User: How does a nanobody grip a mostly helical surface where greasy side chains lie among charged ones? The target is YmgB/AriR, a regulator of biofilm formation and acid resistance from Erwiniaceae.

Target sequence: MQEQQTNTAAEIEAYLMASVKNMDDESMVIGEIIAELTAREGMVSNKKIIMQLLERLETEHDVVMLDVYRNALEIVVHRTPDDLVK

Starting nanobody: QVQLVESGGGSVQAGGSLRLSCAASGTLNRYSVLGWFRQAPGKEREGVAALYKPSGSTYYADSVKGRFTVSLDNAKNTVYLQMNSLKPEDTALYYCAAIQLDFSSSYSLSAEVYWGQGTQVTVSA

Here is the predicted structure of the unmutated complex.
């Protein structure tokens, strides 16, 4: 069922980009984490964003928010393999 | 590209107040995070406060929480830092920063930071 799952790299990329365009909650969470890290630590890196998302996943009880944090984590891990701010 | 100019620094006795201003010479529309940083002599630069424009949420370093307030006046393209109950430990050069985030158009999240030149705050005992 690989063709029905994904046929080409271009089709996979198009699906991912369409999914990203509908991620307002996830981008909001990521932006708020970046602002918080800016204020509290004075620096931001992918590692620090990931650590913040993992902490929220560990302490959050709202199923809807847990899904948002999981999706945000995938965005950061998938899209940003290196540090964002040097 | 935006230029940021801080003002409002000065000398004040402990317990006093100051309001710092950060005037932008260009639009702030592309900058999602607006922040204040400070650097005391012999110390590393540290974050003080930040505002996330899309949500209006504000965040603070533990050392200033409850005493400092960051705000934005969009009409004036100016970010403020209201500093109350100042302590000698708040003595530092204060910097404004505008941070552009871009994660809507690519597989990578990127950030660009634009800094002001700083304004000195000195708090005497």
């Amino acid at each position: 069922m690989q063709e029905q799952q994904t046929n080409t790299a271009a089709e996979i990329e198009a699906y991912l980009m369409a999914s990203v365009k509908n991620m307002d909650d996830e981008s909001m969470v990521i932006g708020e984490i970046i602002a918080e890290l800016t204020a509290r630590e004075g620096m931001v890196s992918n590692k620090k964003i990931i650590m913040q998302l993992l902490e929220r996943l560990e302490t959050e009880h709202d199923v809807v928010m847990l899904d948002v944090y999981r999706n945000a984590l995938e965005i950061v891990v998938h899209r940003t393999p290196d540090d964002l701010v040097k | 590209q935006v230029q940021l100019v801080e003002s409002g620094g000065g000398s004040v006795q402990a317990g006093g107040s100051l309001r710092l201003s950060c005037a932008a010479s260009g639009t702030l529309n592309r900058y999602s995070v607006l922040g204040w940083f400070r650097q005391a002599p012999g110390k590393e630069r540290e974050g003080v406060a930040a505002l996330y424009k899309p949500s209006g949420s504000t965040y603070y370093a533990d050392s200033v929480k409850g005493r400092f307030t960051v705000s934005l006046d969009n009409a004036k393209n100016t970010v403020y830092l209201q500093m109350n109950s100042l302590k000698p430990e708040d003595t530092a050069l204060y910097y404004c920063a505008a941070i552009q985030l871009d994660f809507s158009s690519s597989y990578s999240l990127s950030a660009e930071v634009y800094w002001g030149q700083g304004t000195q705050v000195t708090v005497s005992a």

Expert: It has to cover nonpolar patches while leaving charged groups either a partner or access to water. All structures and binding effects here are computed, not measured. Residues are numbered sequentially along each chain, without an antibody scheme, and each variant is compared with the parent, the best design so far.

User: Does Pro54→Lys, in the binder's CDR2, improve complementarity with the target?

Expert: No, predicted binding worsens greatly. Pro54 rests against target Met28, and the lysine variant has no reliable placement on the target. Losing proline's rigidity may unsettle the loop in this parent, though the contacts cannot establish that.

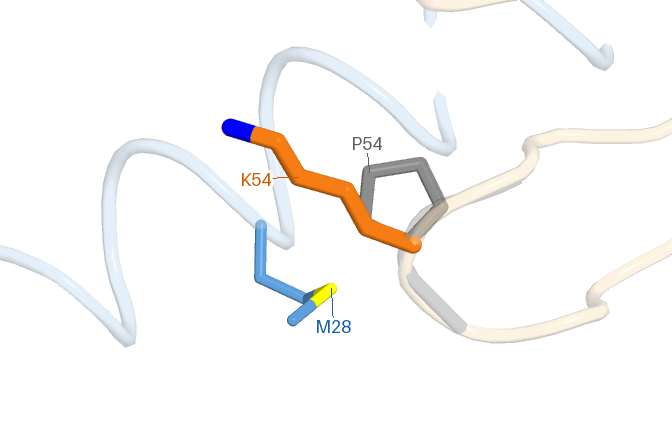
Pro54→Lys laid onto the parent's pose near Met28, with the old side chain gray, the new one orange and target residues blue. Here and below, any dashes link polar atoms that lie close in one sampled model; only those that persist from model to model count as bonds in the text.

User: Suppose someone swapped in Ser55→Leu, next door. Would that be an upgrade?

Expert: No, more of a wash in the predictions, so the parent stays. Ser55 hydrogen-bonds to target Glu32, whereas leucine lies against Met28 and Glu32. The pose shifts, binder Tyr59 gains a hydrogen bond to Glu32, and binder Tyr52 reaches target Ala35, which may offset the loss.

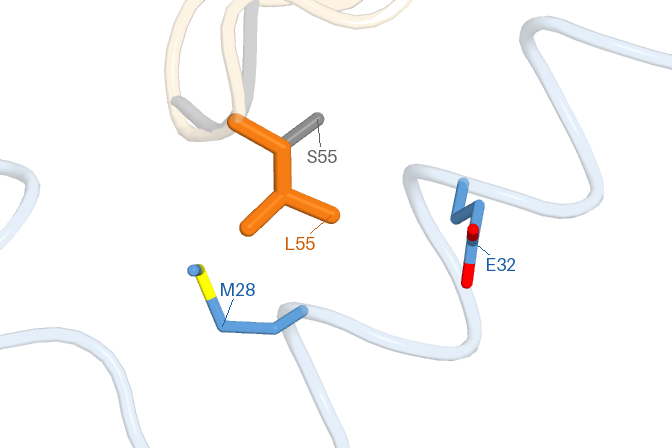
Ser55→Leu beside target Met28 and Glu32, with the old binder laid onto the new pose.

User: In deciding what to keep, should we expect Ala50→Phe, in CDR2, to bind worse than the parent?

Expert: Yes, it is predicted to be worse. Ala50 nestles against target Ala35, Thr38 and Ala39, but phenylalanine keeps only Ala39. The pose shifts and binder Pro54 leaves target Met28, suggesting that the ring is too large for this close approach.

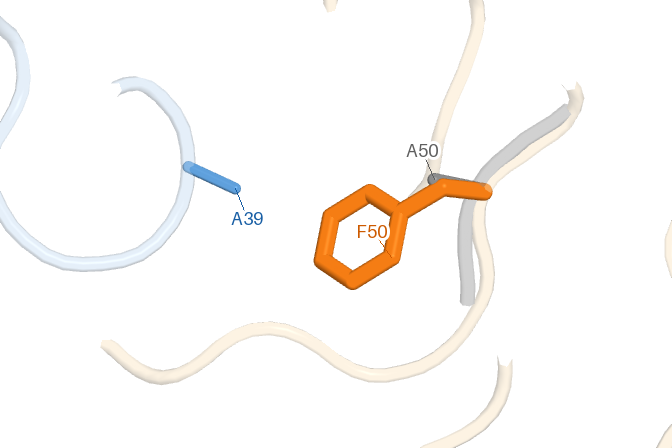
Ala50→Phe beside target Ala39, with the old binder laid onto the new pose.

User: Would you expect Ala50→Val to help the binder engage?

Expert: No, it is expected to hinder engagement, and no dependable pose emerges. Even valine's branched side chain seems too much where alanine's methyl group meets the target helix.

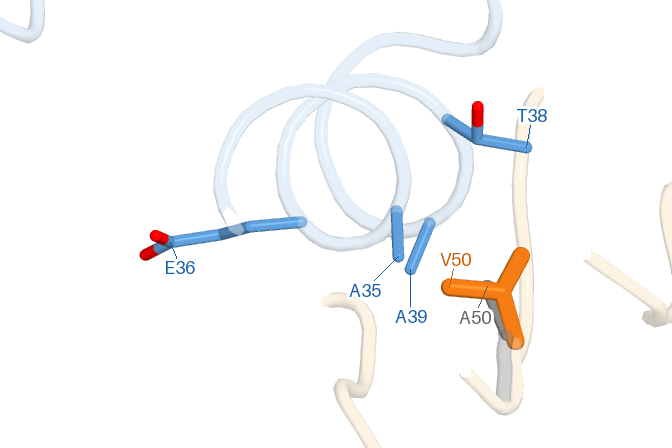
Ala50→Val laid onto the parent's pose near target Ala35, Thr38 and Ala39.

User: Might Ile99→Thr with Leu101→Gly, both in CDR3, be expected to bind more poorly?

Expert: Yes, far poorer binding is expected. In the parent, Leu101 covers target Ile34 and Ile99 grazes Thr38; the variant's placement is uncertain. Both changes remove nonpolar surface, and glycine also loosens the backbone, so neither can be blamed alone.

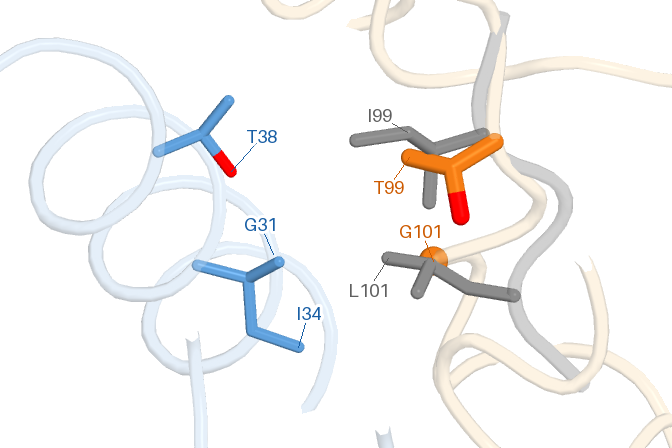
Ile99→Thr and Leu101→Gly laid onto the parent's pose near target Gly31, Ile34 and Thr38.

User: Does Ser55→Tyr improve the fit?

Expert: No, modelled binding worsens sharply, with no trustworthy pose to replace the one where serine bonds to target Glu32. Leucine is tolerated without that bond, so the likelier problem is tyrosine's large, rigid ring.

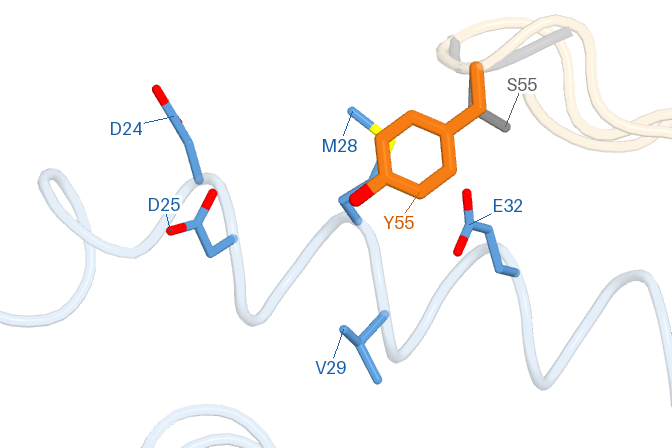
Ser55→Tyr laid onto the parent's pose near target Asp24, Met28 and Glu32.

User: Would swapping in Tyr59→Ser, in CDR2, be an upgrade?

Expert: No, a large predicted downgrade. Tyr59 spreads across target Glu32, Ala35 and Glu36, while the serine variant finds no convincing position. Serine keeps a hydroxyl but presumably lacks the reach and surface to cover that stretch of helix.

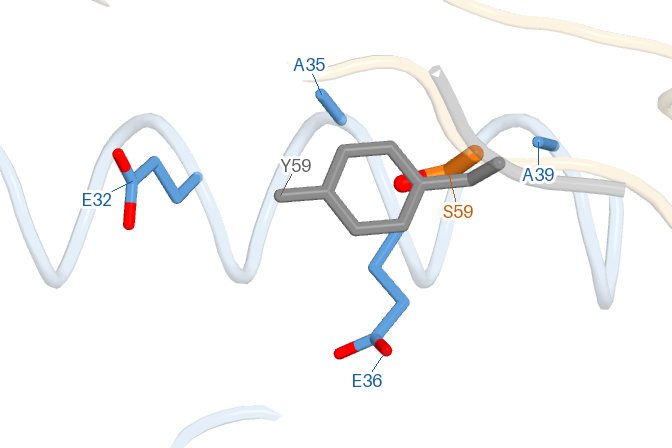
Tyr59→Ser with target Glu32, Ala35, Glu36 and Ala39.

User: Should we expect Tyr59→Leu to fall below the parent?

Expert: Yes, far below in predicted binding, again without a reliable pose. Neither a small hydroxyl nor a greasy side chain replaces tyrosine, which suggests that a flat ring with a polar tip suits this glutamate-flanked patch.

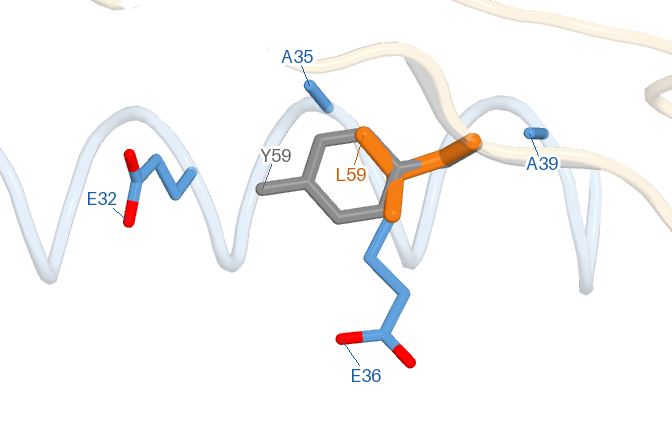
Tyr59→Leu laid onto the parent's pose near target Glu32, Ala35 and Glu36.

User: Would you expect Tyr52→Arg, also in CDR2, to help?

Expert: No, it is predicted to hinder engagement severely. Tyr52 lies over target Met28, Gly31 and Glu32, and with arginine the binding position is unresolved. Arginine could in principle pair with Glu32, but a ring probably fits better over the flat spot that glycine leaves on a helix.

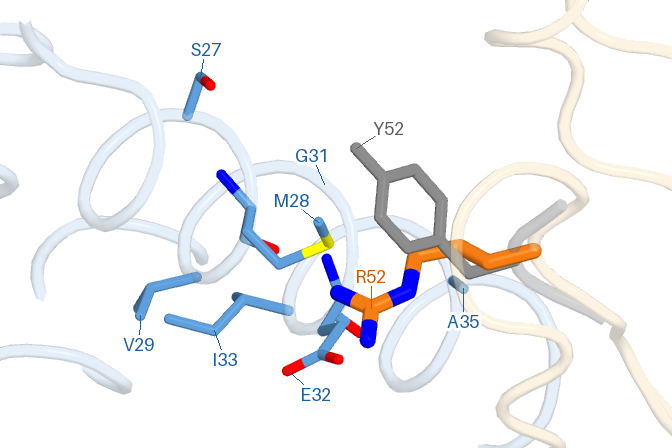
Tyr52→Arg laid onto the parent's pose near target Met28, Gly31 and Glu32.

User: Might Ser108→Thr, in CDR3, weaken predicted binding?

Expert: No, it is expected to bind better, and it becomes the parent. Ser108 makes a backbone-to-backbone hydrogen bond with target Arg79, whereas threonine only brushes Arg79 and Pro81. These contacts do not explain the gain, though threonine's branching might favor a useful loop shape.

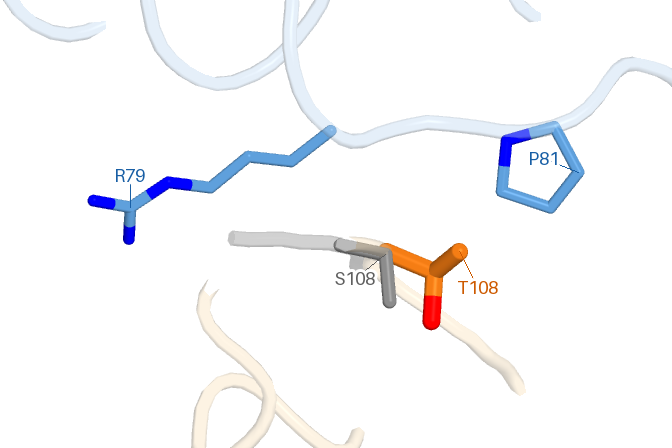
Ser108→Thr beside target Arg79 and Pro81, with the old binder laid onto the new pose.

User: Does Ser32→Ala in CDR1, together with Pro54→Lys, improve complementarity?

Expert: Yes, predicted binding improves greatly, and both changes join Thr108 in the new parent. Lys54 keeps proline's contact with target Met28 and adds contact and a salt bridge with Asp24. Position 32 has no consistent target contact as either residue. Elsewhere, binder Tyr31, Val33 and Phe37 gain target Ser27, Ile34 and Val85 respectively, while binder Leu109 and Val113 lose Leu84 and Val85.

The same lysine fares badly in the starting design, so its setting seems to matter. Ala32, Thr108 or both may let it work, and the salt bridge cannot take sole credit.

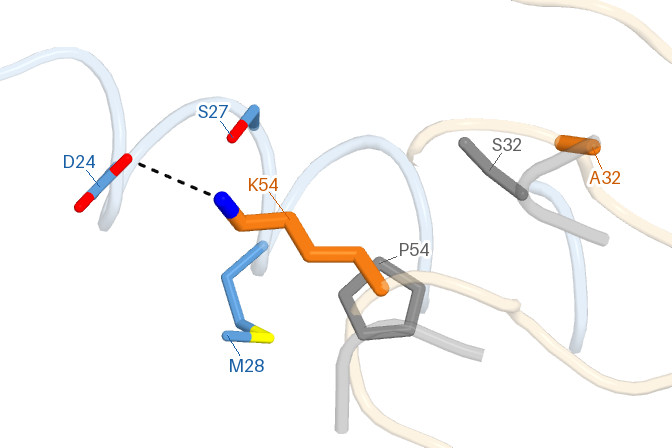
Ser32→Ala and Pro54→Lys with target Asp24, Ser27 and Met28.

User: Suppose Lys54→Met and Ser55→Met go in together. Is that an upgrade?

Expert: No, a predicted downgrade. Met54 still touches target Asp24 and Met28 but cannot form the salt bridge. Met55 keeps the Met28 contact that serine makes in this parent but loses the hydrogen bond to Glu32. Giving up those polar links probably costs binding, though their shares are unknown.

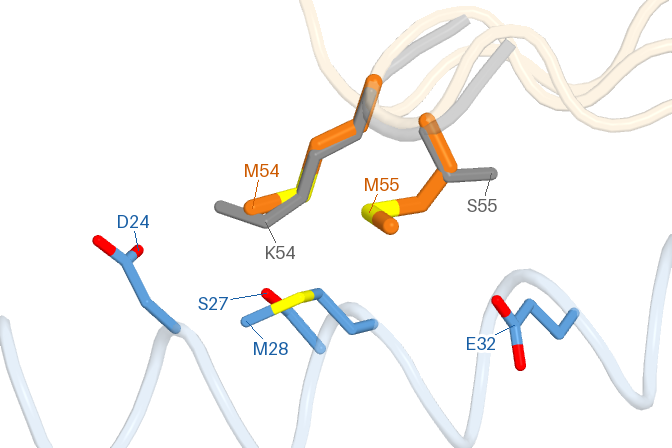
Lys54→Met and Ser55→Met with target Asp24, Met28 and Glu32.

User: Should we expect Tyr107→Asn with Thr108→Ser, both in CDR3, to bind worse than the parent?

Expert: No, about the same by prediction, so the parent stays. Position 107 trades faint contacts with target Met23 and Ile75 for one with His78. Thr108 skims target Ile75, and serine also skims His78 and Arg79. Binder Ala111 gains target Leu84, but binder Phe103 loses Met23 and binder Lys65 nears the like-charged target Arg40. These effects may cancel, and threonine's earlier advantage is not evident in this pairing.

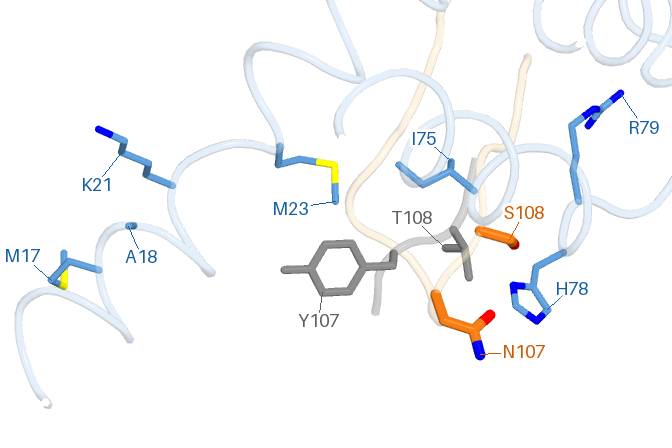
Tyr107→Asn and Thr108→Ser with target Met23, Ile75, His78 and Arg79.

User: Would you expect Ser55→Asp with Tyr107→Val to help?

Expert: No, engagement is predicted to suffer greatly. Asp55 puts a negative charge beside target Glu32, replacing serine's hydrogen bond and Met28 contact, and binder Ser57 loses its own bond to Glu32. Val107 only grazes target His78. Repulsion is the likelier cause, although the pair does not isolate it.

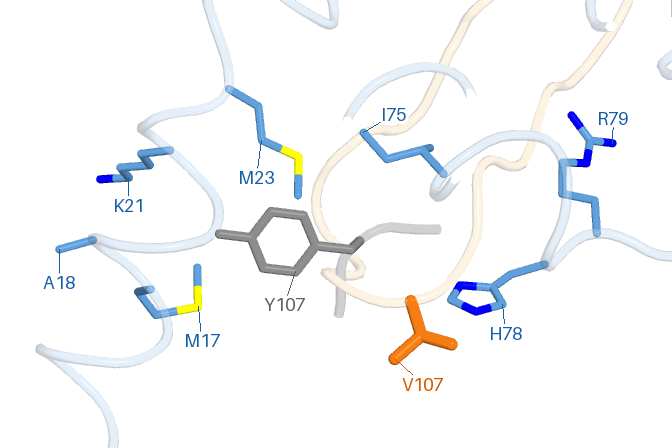
Tyr107→Val with target Met23, Ile75 and His78.

User: Might Phe103→Leu with Ala111→Gly, in CDR3, be expected to bind more poorly?

Expert: Yes, poorer binding is expected. Phe103 spans target Met23, Ser27 and Ile30, while leucine retains only Ser27. Position 111 stays marginal, brushing target Leu84 and, as glycine, Arg79 too. Binder Lys65 again approaches target Arg40. Lost nonpolar coverage is a plausible cause, but glycine's flexibility could contribute.

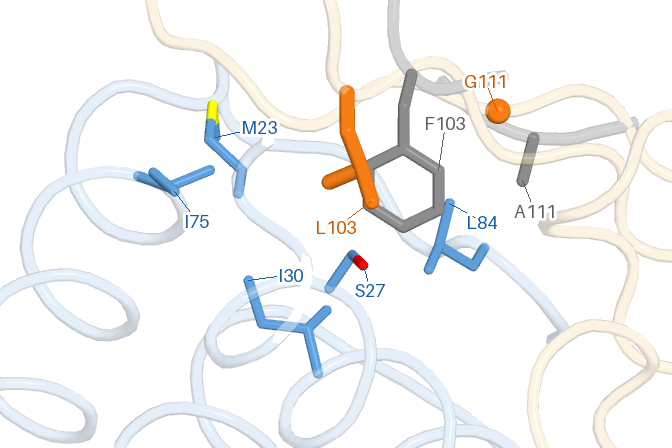
Phe103→Leu and Ala111→Gly with target Met23, Ser27, Ile30 and Leu84.

User: Does Ala50→Leu with Phe103→Tyr improve the fit?

Expert: No, computed binding worsens greatly, and the complex has no credible pose. Leucine probably crowds target Ala35, Thr38 and Ala39, consistent with the other enlargements of Ala50. Tyrosine adds a hydroxyl near the greasy Met23 and Ile30, but its own effect is unknown.

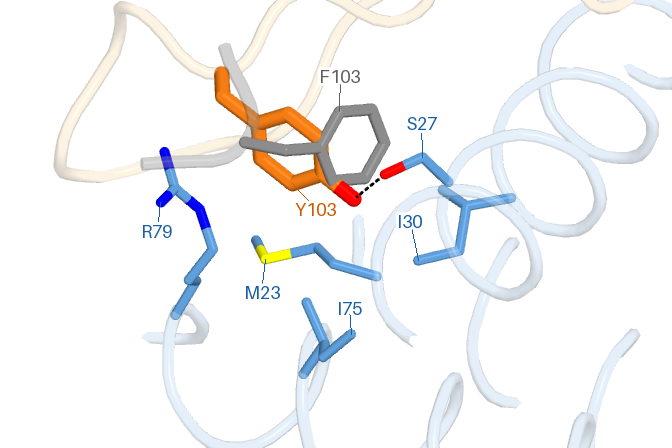
Phe103→Tyr with target Met23, Ser27 and Ile30.

User: Would swapping in Tyr107→Gly be an upgrade?

Expert: No, the prediction is a wash, and the parent stays. Tyrosine and glycine both make only glancing contact with target Met23 and Ile75. Since the whole ring can go, it appears to contribute little.

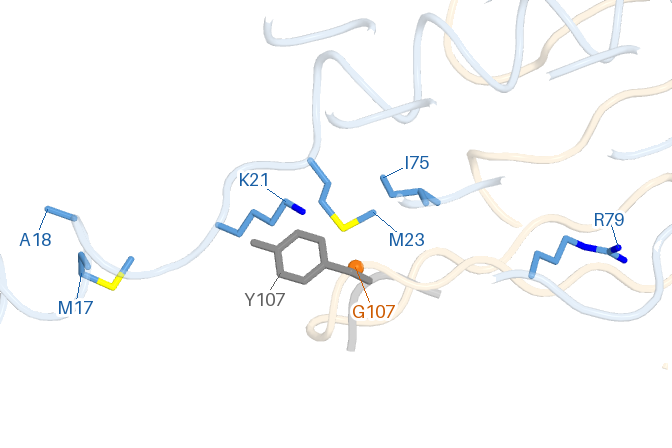
Tyr107→Gly with target Met23, Ile75 and Arg79.

User: Which design comes out best overall?

Expert: The one carrying Ser32→Ala, Pro54→Lys and Ser108→Thr. It has a confidently modelled interface and is predicted to bind far better than the start.

Final sequence: QVQLVESGGGSVQAGGSLRLSCAASGTLNRYAVLGWFRQAPGKEREGVAALYKKSGSTYYADSVKGRFTVSLDNAKNTVYLQMNSLKPEDTALYYCAAIQLDFSSSYTLSAEVYWGQGTQVTVSA

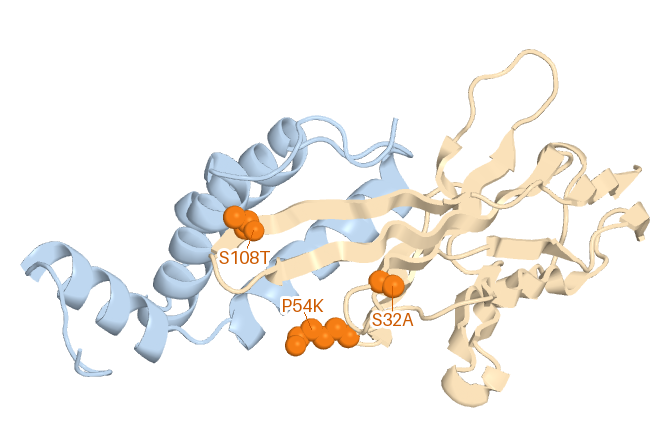
The final complex, with the target pale blue, the binder pale orange and the side chains that differ from the start as orange spheres.

User: What does this target want from a binder?

Expert: The predictions favor a close fit along the helix from target Met23 to Ala39. On the binder, that means tyrosines at 52 and 59 lying flat against it, and a small alanine at 50. With less certainty, because the evidence comes from paired changes, they favor Leu101 over target Ile34 and Phe103 over Met23 and Ile30. Binder Phe37, Ile99 and Trp115 add nonpolar contact around target Val85.

The target's acidic residues appear to suit polar partners: binder Ser55 and Ser57 for Glu32, and Lys54 for Asp24, though that lysine is favored only in the design that also has Ala32 and Thr108. Binder position 107 looks permissive. The predictions argue against enlarging Ala50, replacing Tyr52 or Tyr59, trimming the nonpolar CDR3 contacts, or putting a bulky ring or, probably, a negative charge at 55.